# Tuning an antibody against a sulfur carrier protein

The antibody in this story covers a mixed surface on the molybdopterin synthase sulfur carrier subunit from Pseudomonadota. An exposed phenylalanine lies beside nonpolar strand residues and an arginine, while a short helix and the loop after it supply negative charges.

Target sequence: MKVSVRLFGALSEYADPPQLELEVADGARIAEVRAGLRERLLATSPGFKEGLLRVSAFADSRRVLRDEDPVPGDGQLAILPPVSGG

Starting antibody variable domains: VH: QVQLVQSGAEVKKPGSSVKVSCKASGGSSGYGSIHWVRQAPGQGLEWMGIILTPVGTAYYNQRFKGRVTITADESTSTAYMELSSLRSEDTAVYYCARRNPSNFWNHGFAVWGQGTLVTVSS VL: DIVMTQTPLSLSVTPGQPASISCRSSQSLLYSFNMNNLHWYLQKPGQSPQLLIYEATNRASGVPDRFSGSGSGTDFTLKISRVEAEDVGVYYCMQKYQSPTTFGQGTKLEIK

Co-folded model of the target and the binder:
């Protein structure tokens, strides 16, 4: 299934518009999206700080999602880095 | 505060090229993705493209198809926009701009350079 | 490309009176968290553009509270509750929902 991930905060510096599309298996969980996003970002930005991705939370239009949660049926996600500094 | 300081005004002949610089200084993030926007005299704003600094990739408005090259030099925190095959209708003020990457929700251009007037005349 | 249409293109206002500027996009700018990737700028005479409102409704730092933004989807409004002499300039809406980024034509605000 196709998943669209909207990038916020510091993560928005990695795409324009700040959104990436990923392919994941049907029935995938958020953990698989995080892993796919990690691979994409490291492939295009070898100096990418993986700690930022590790501490960032995924959300759908209603709530923050945990890594064990299923990917929403509409494939629409945001990734939210911690609200710190700035 | 982050500031964007652009190179000075230029007068060019048709058919030549111009390269405008945009140096980021100050603030906690002196180097980030840079957008280029131009404004012909008495006209509105036109987005030209962006350089994504973490990736090193540039994206362009198709209107400029092959005439615009946007680059960055990370060691000097400077972005460049080069416009080739200049015509009189390329006479405009050229701005660089960026968002504030530490503002979580704000995708607007919070910081703008002072502008660089490029005049194309024979 | 997303077309951004502003109305009116020019506005003459008595000091102290309200002003309202409309911006319409050719497609929805709505995305996650009920946010709209729509921003408003003021370009004062002889100056670079400055950000007034981001994400349709949020005032940028240092912007007076007489400025407010509203709208969602395709229809957006910038309001000035009481126009002051320093508000003269050209107002632009901008979408950053889809590449290329596009601006409205601008609305020139003058004091009469």
């Amino acid at each position: 299934m196709k998943v669209s991930v909207r990038l916020f905060g510091a993560l928005s510096e990695y795409a324009d518009p700040p959104q990436l599309e990923l392919e994941v298996a049907d029935g995938a969980r958020i953990a698989e999206v995080r892993a796919g996003l990690r691979e994409r970002l490291l492939a295009t930005s070898p100096g990418f700080k993986e700690g930022l991705l590790r501490v960032s939370a995924f959300a759908d239009s209603r709530r923050v999602l945990r890594d064990e949660d299923p990917v929403p049926g509409d494939g629409q996600l945001a990734i939210l880095p911690p609200v710190s500094g700035g | 505060q982050v500031q964007l300081v652009q190179s000075g005004a230029e007068v060019k002949k048709p058919g030549s090229s111009v390269k405008v610089s945009c140096k980021a200084s100050g603030g906690s993030s002196g180097y980030g993705s840079i957008h280029w926007v131009r404004q012909a005299p008495g006209q509105g704003l036109e987005w030209m493209g962006i350089i994504l600094t973490p990736v090193g990739t540039a994206y362009y408005n198709q209107r400029f198809k092959g005439r615009v090259t946007i680059t960055a030099d990370e060691s000097t925190s400077t972005a460049y926009m080069e416009l080739s095959s200049l015509r009189s209708e390329d006479t405009a003020v050229y701005y660089c701009a960026r968002r504030n990457p530490s503002n979580f929700w704000n995708h607007g251009f919070a910081v703008w350079g002072q502008g660089t007037l490029v005049t194309v005349s024979s | 490309d997303i077309v951004m249409t502003q109305t009116p293109l020019s506005l003459s206002v008595t000091p102290g009176q309200p002003a309202s500027i409309s911006c319409r996009s050719s497609q929805s700018l709505l995305y996650s968290f009920n946010m709209n990737n729509l921003h408003w700028y003021l370009q004062k005479p002889g100056q670079s553009p400055q950000l007034l409102i981001y994400e349709a409704t949020n005032r940028a730092s240092g912007v007076p509270d007489r400025f407010s933004g509203s709208g969602s989807g395709t229809d957006f409004t910038l309001k000035i509750s009481r126009v002051e002499a320093e508000d003269v300039g050209v107002y632009y809406c901008m979408q950053k929902y889809q590449s290329p980024t596009t601006f409205g034509q601008g609305t020139k605000l003058e004091i009469k």

Numbering is sequential along each chain. Antibody residues are marked heavy or light, and all others belong to the target. Every structure and binding effect here is computed and would need checking by experiment. Each step makes one or more swaps in the parent sequence, meaning the best design so far.

## Step 1: Light 96

Q: Light K96, in CDR-L3, forms a salt bridge with the target's D16. What does K to W at position 96 do?

A: Predicted affinity is higher, and the swap is kept. The tryptophan hydrogen-bonds to D16 and rests against P17 and P18, while light S99 also engages D16. Covering the prolines probably repays the lost charge pairing.

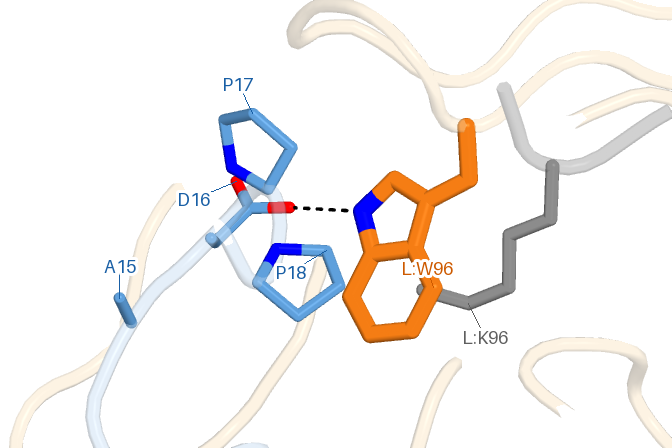
Light K to W at position 96, with the old side chain gray, the new one orange, and target residues A15 to P18 blue. Throughout, dashed lines are the polar contacts of just the one model drawn; the text counts only contacts that most of the models share.

## Step 2: Light 37

Q: In CDR-L1, light N37 only grazes R6. How does N to S at position 37 fare?

A: This variant is expected to be a much stronger binder and becomes the parent sequence. Serine hydrogen-bonds to R6, perhaps because its shorter side chain fits the space better. Heavy R98 also gains a salt bridge with E13.

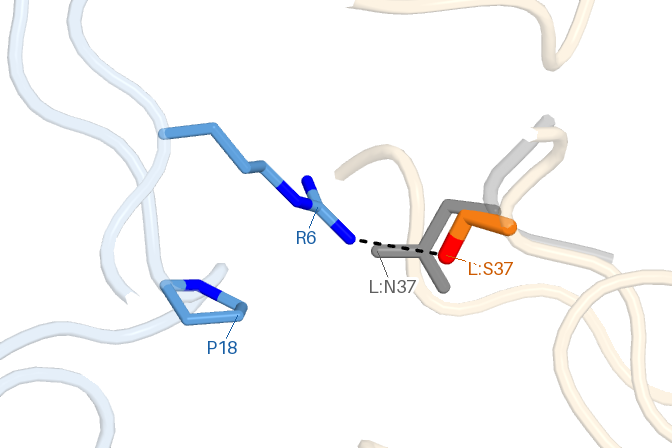
Light N to S at position 37, beside target R6 and P18.

## Step 3: Heavy 99

Q: Heavy R99, in CDR-H3, hydrogen-bonds to S12 and forms a salt bridge with E13. What about R to Y at position 99?

A: It is predicted to be very damaging and is dropped. Tyrosine still bonds to S12 and lies against E13, but the salt bridge disappears, suggesting that the positive charge matters.

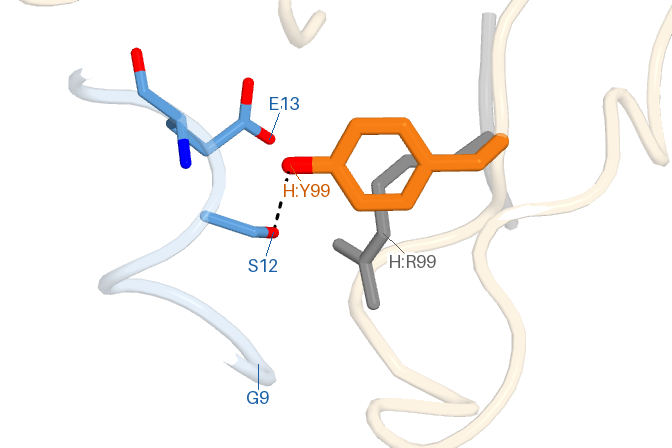
Heavy R to Y at position 99, with target G9, S12 and E13.

## Step 4: Light 33

Q: Light F33, in CDR-L1, sits against A59, D60 and A78. What follows from F to N at position 33?

A: Predicted affinity is lower, so phenylalanine stays. Asparagine only skims the patch, and is probably too small and polar to cover its alanines.

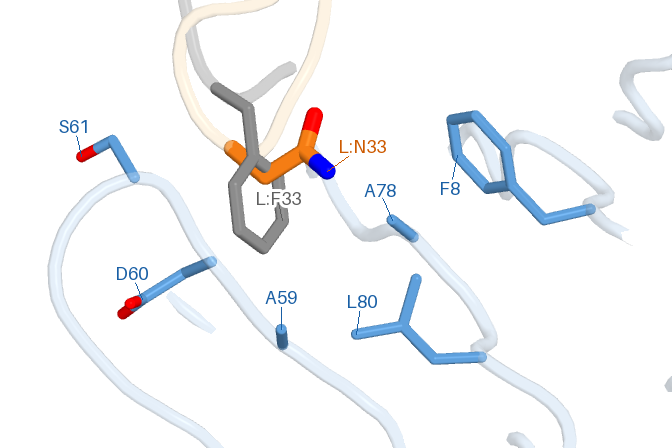
Light F to N at position 33, near target F8, A59, D60 and A78.

## Step 5: Heavy 107

Q: Heavy H107, in CDR-H3, touches F8 and P18 and hydrogen-bonds to the L7 backbone. Does H to L at position 107 matter?

A: The swap is predicted to be tolerated, without a clear gain, and is not kept. Leucine loses the hydrogen bond but contacts S12 as well as F8 and P18, possibly an even trade.

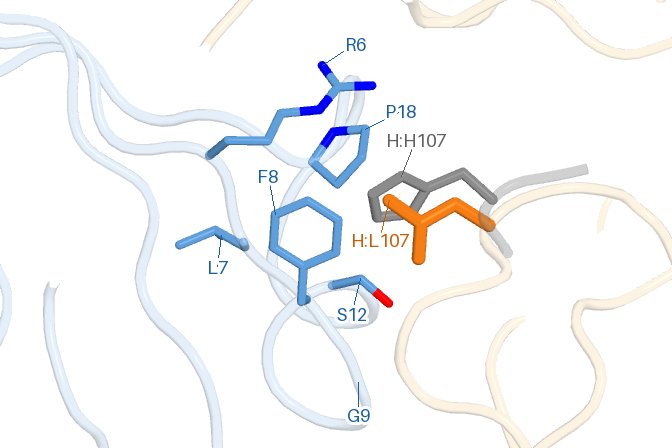
Heavy H to L at position 107, among target L7, F8, S12 and P18.

## Step 6: Heavy 104

Q: Heavy F104, in CDR-H3, contacts F8, G9, L80 and P81, and its backbone bonds to that of G9. How does F to I at position 104 compare?

A: It is expected to help and joins the parent sequence. Isoleucine preserves the backbone hydrogen bond and nestles against G9 and V83. A smaller side chain may fit better here, though the contacts alone do not explain the gain.

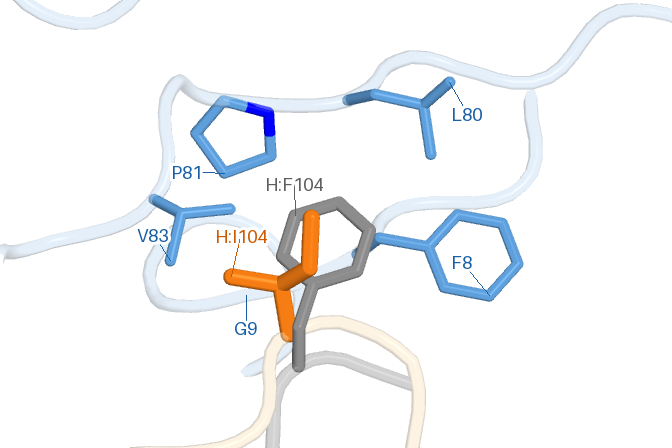
Heavy F to I at position 104, with target F8, G9, L80, P81 and V83.

## Step 7: Heavy 105, light 32 and 33

Q: Heavy W105 lies on F8 and L80, light S32 hydrogen-bonds to the L77 backbone, and light F33 covers A59 to S61 and A78. What comes of combining heavy W to F at position 105, light S to A at position 32 and light F to L at position 33?

A: The combination is predicted to be advantageous, and all three carry forward. Heavy F105 retains F8 and L80, light A32 meets L77 and A78, and light L33 trades S61 for F8. The nonpolar surfaces may mesh better, but no single swap can take the credit.

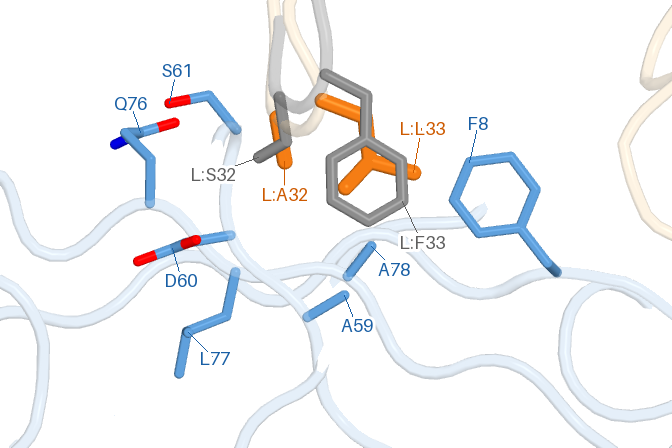
Light S to A at position 32 and F to L at position 33, near target F8, A59, D60, L77 and A78.

## Step 8: Heavy 32

Q: Heavy G32, in CDR-H1, hardly reaches E13. What happens with G to H at position 32?

A: Predicted affinity is about the same, and glycine stays. Histidine leans on E13 and heavy W47 meets D16, but these contacts apparently add little.

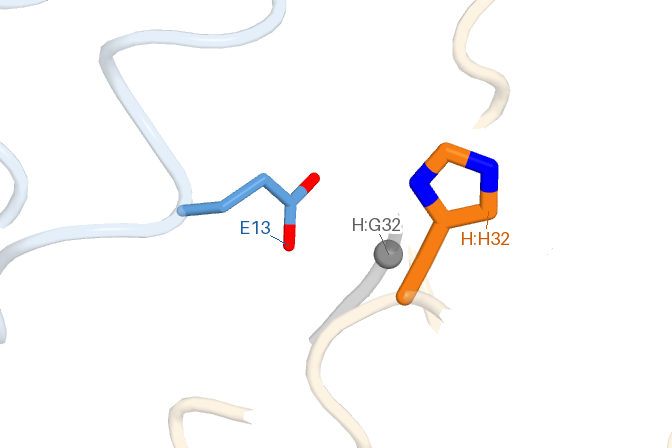
Heavy G to H at position 32, beside target E13.

## Step 9: Heavy 31

Q: Next door, heavy Y31 just brushes E13. What is the effect of Y to W at position 31?

A: The swap is expected to be neutral and is left out. Tryptophan finds no lasting contact with the target, which suggests a peripheral position.

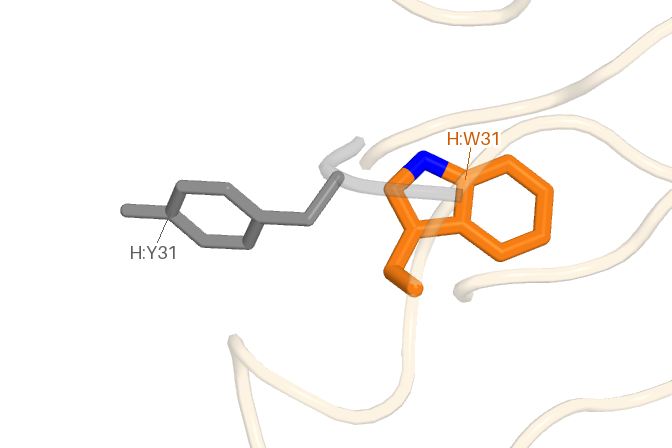
Heavy Y to W at position 31, with the old binder overlaid on the new pose and no target residue near enough to draw.

## Step 10: Light 33

Q: Light L33 now touches F8, A59, D60 and A78. How does L to W at position 33 turn out?

A: The result is expected to be a weaker binder, so leucine remains. Tryptophan adds S61, L77 and a hydrogen bond to the D60 backbone, but gives up F8, and light A32 loses A78. Its bulk may disturb the local fit.

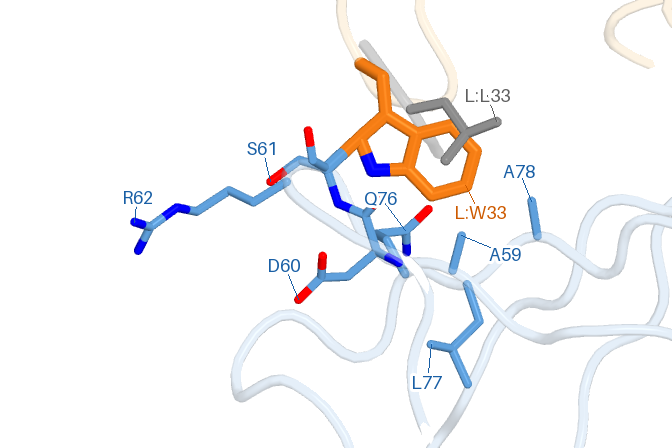
Light L to W at position 33, with target A59, D60, S61, L77 and A78.

## Step 11: Heavy 33

Q: Heavy S33, in CDR-H1, hydrogen-bonds to both the backbone and side chain of E13. What does S to K at position 33 bring?

A: Predicted affinity is much lower, and serine stays. Lysine still contacts E13 and bonds to the S12 and A15 backbones, but forms no salt bridge. Heavy P54 loses its bond to S45, so the longer side chain may be displacing its neighbours.

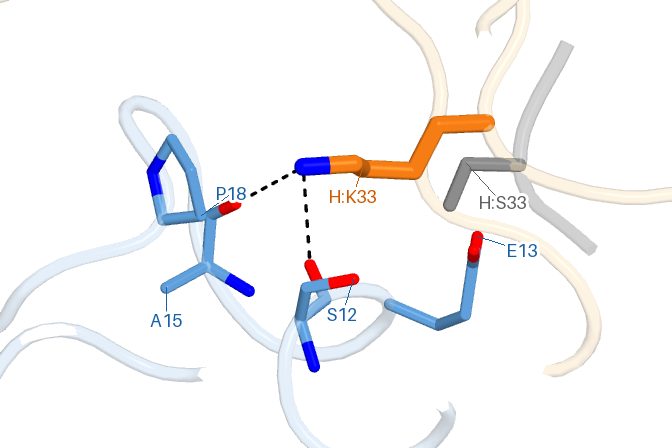
Heavy S to K at position 33, near target S12, E13 and A15.

## Step 12: Heavy 52 and 107, light 31

Q: Heavy L52, in CDR-H2, touches A15, heavy H107 engages L7, F8 and P18, and light Y31 rests on R6 and F8. What about heavy L to I at position 52, heavy H to F at position 107 and light Y to R at position 31 together?

A: The set is expected to hurt badly and is discarded. Heavy I52 shifts to E13, Y14 and D16, heavy F107 gains R6 but loses the L7 bond, and light R31 exchanges F8 for Q19. Uncovering F8 may contribute, though the swaps cannot be separated.

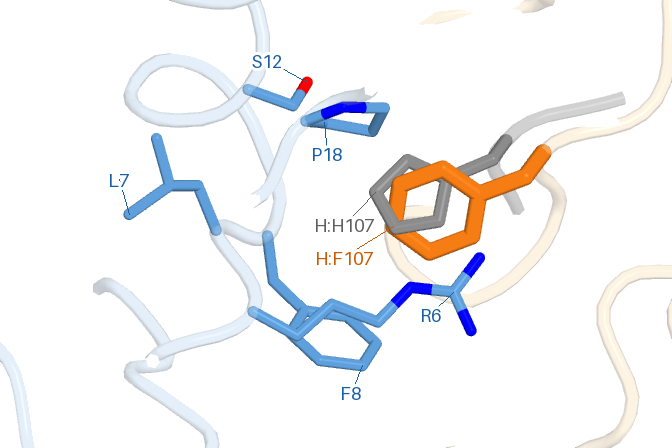
Heavy H to F at position 107, among target R6, L7, F8 and P18.

## Step 13: Heavy 54

Q: Heavy P54, in CDR-H2, sits on E13 and Y14, with a backbone hydrogen bond to S45. Does P to T at position 54 change anything?

A: Predicted affinity is essentially unchanged, and the parent sequence stands. Threonine keeps only Y14, hinting that proline's other contacts are dispensable on their own.

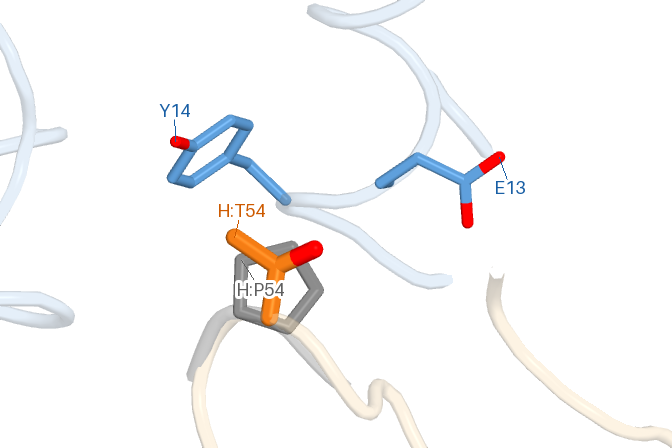
Heavy P to T at position 54, beside target E13 and Y14.

## Step 14: Heavy 32, light 96 and 98

Q: Heavy G32 grazes E13, light W96 engages R6 and D16 to P18, and light Q98 skims P17. How do heavy G to N at position 32, light W to S at position 96 and light Q to Y at position 98 fare together?

A: They are predicted to be highly damaging, and none is kept. All three new residues make only faint contact. Losing tryptophan's cover of the prolines is a plausible cause, consistent with step 1 but not isolated here.

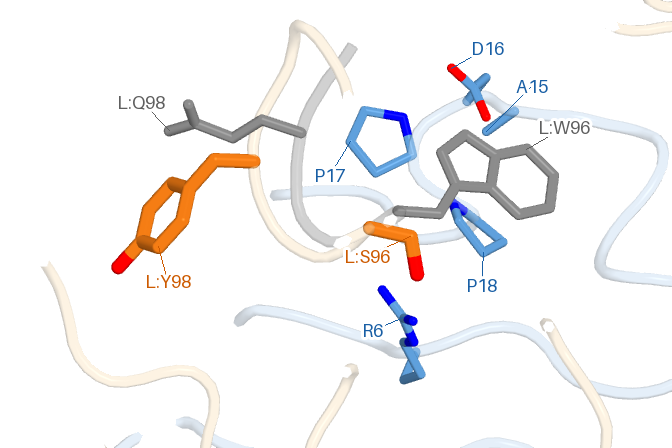
Light W to S at position 96 and Q to Y at position 98, near target R6, D16, P17 and P18.

## Step 15: Heavy 105, light 35 and 99

Q: Heavy F105 contacts F8 and L80, light M35 touches F8, and light S99 hydrogen-bonds to D16. What results from heavy F to L at position 105, light M to V at position 35 and light S to T at position 99?

A: The variant is expected to be a far weaker binder and is set aside. Light T99 keeps the D16 bond, but heavy L105 loses L80 and light V35 no longer holds F8. Thinner nonpolar packing is the likely cost, with each swap's share unknown.

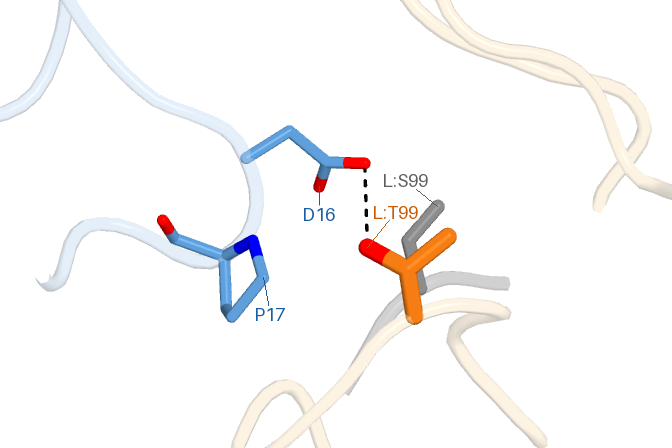
Light S to T at position 99, beside target D16 and P17.

## What this target wants

The best design comes from step 7, and its predicted affinity is much higher than the start's. It carries heavy I104 and F105 with light A32, L33, S37 and W96, and its interface is modelled with confidence.

Final sequence: VH: QVQLVQSGAEVKKPGSSVKVSCKASGGSSGYGSIHWVRQAPGQGLEWMGIILTPVGTAYYNQRFKGRVTITADESTSTAYMELSSLRSEDTAVYYCARRNPSNIFNHGFAVWGQGTLVTVSS VL: DIVMTQTPLSLSVTPGQPASISCRSSQSLLYALNMNSLHWYLQKPGQSPQLLIYEATNRASGVPDRFSGSGSGTDFTLKISRVEAEDVGVYYCMQWYQSPTTFGQGTKLEIK

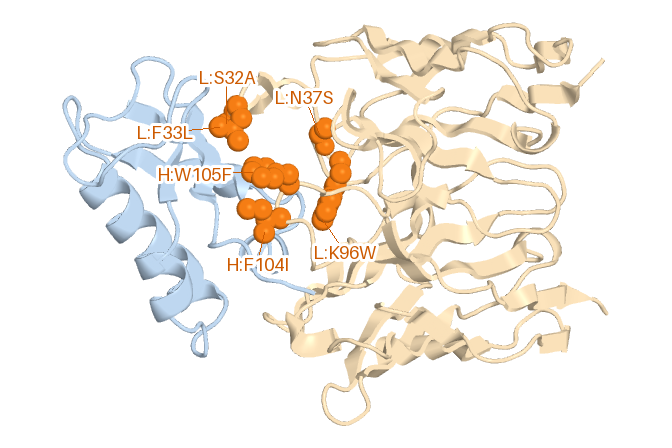
The final complex, with the target pale blue, the binder pale orange, and side chains that differ from the start as orange spheres.

Around the target's F8, G9, A78 and L80, the predictions favor nonpolar cover from heavy I104 and F105 and light Y31, A32, L33 and M35. Light position 33 appears to suit a moderately sized hydrophobic residue over either asparagine or tryptophan. At light 96 they favor a large aromatic that spans P17 and P18 while bonding to D16.

For the charged residues, the predictions favor arginine at heavy 99 opposite E13, and small hydrogen-bonding serines at heavy 33 and light 37, facing E13 and R6 respectively. The single swaps tried at heavy 31, 32, 54 and 107 make little predicted difference. The computed results argue against removing the charge at heavy 99, putting a long side chain at heavy 33 and, less certainly, thinning the cover over F8 or the prolines.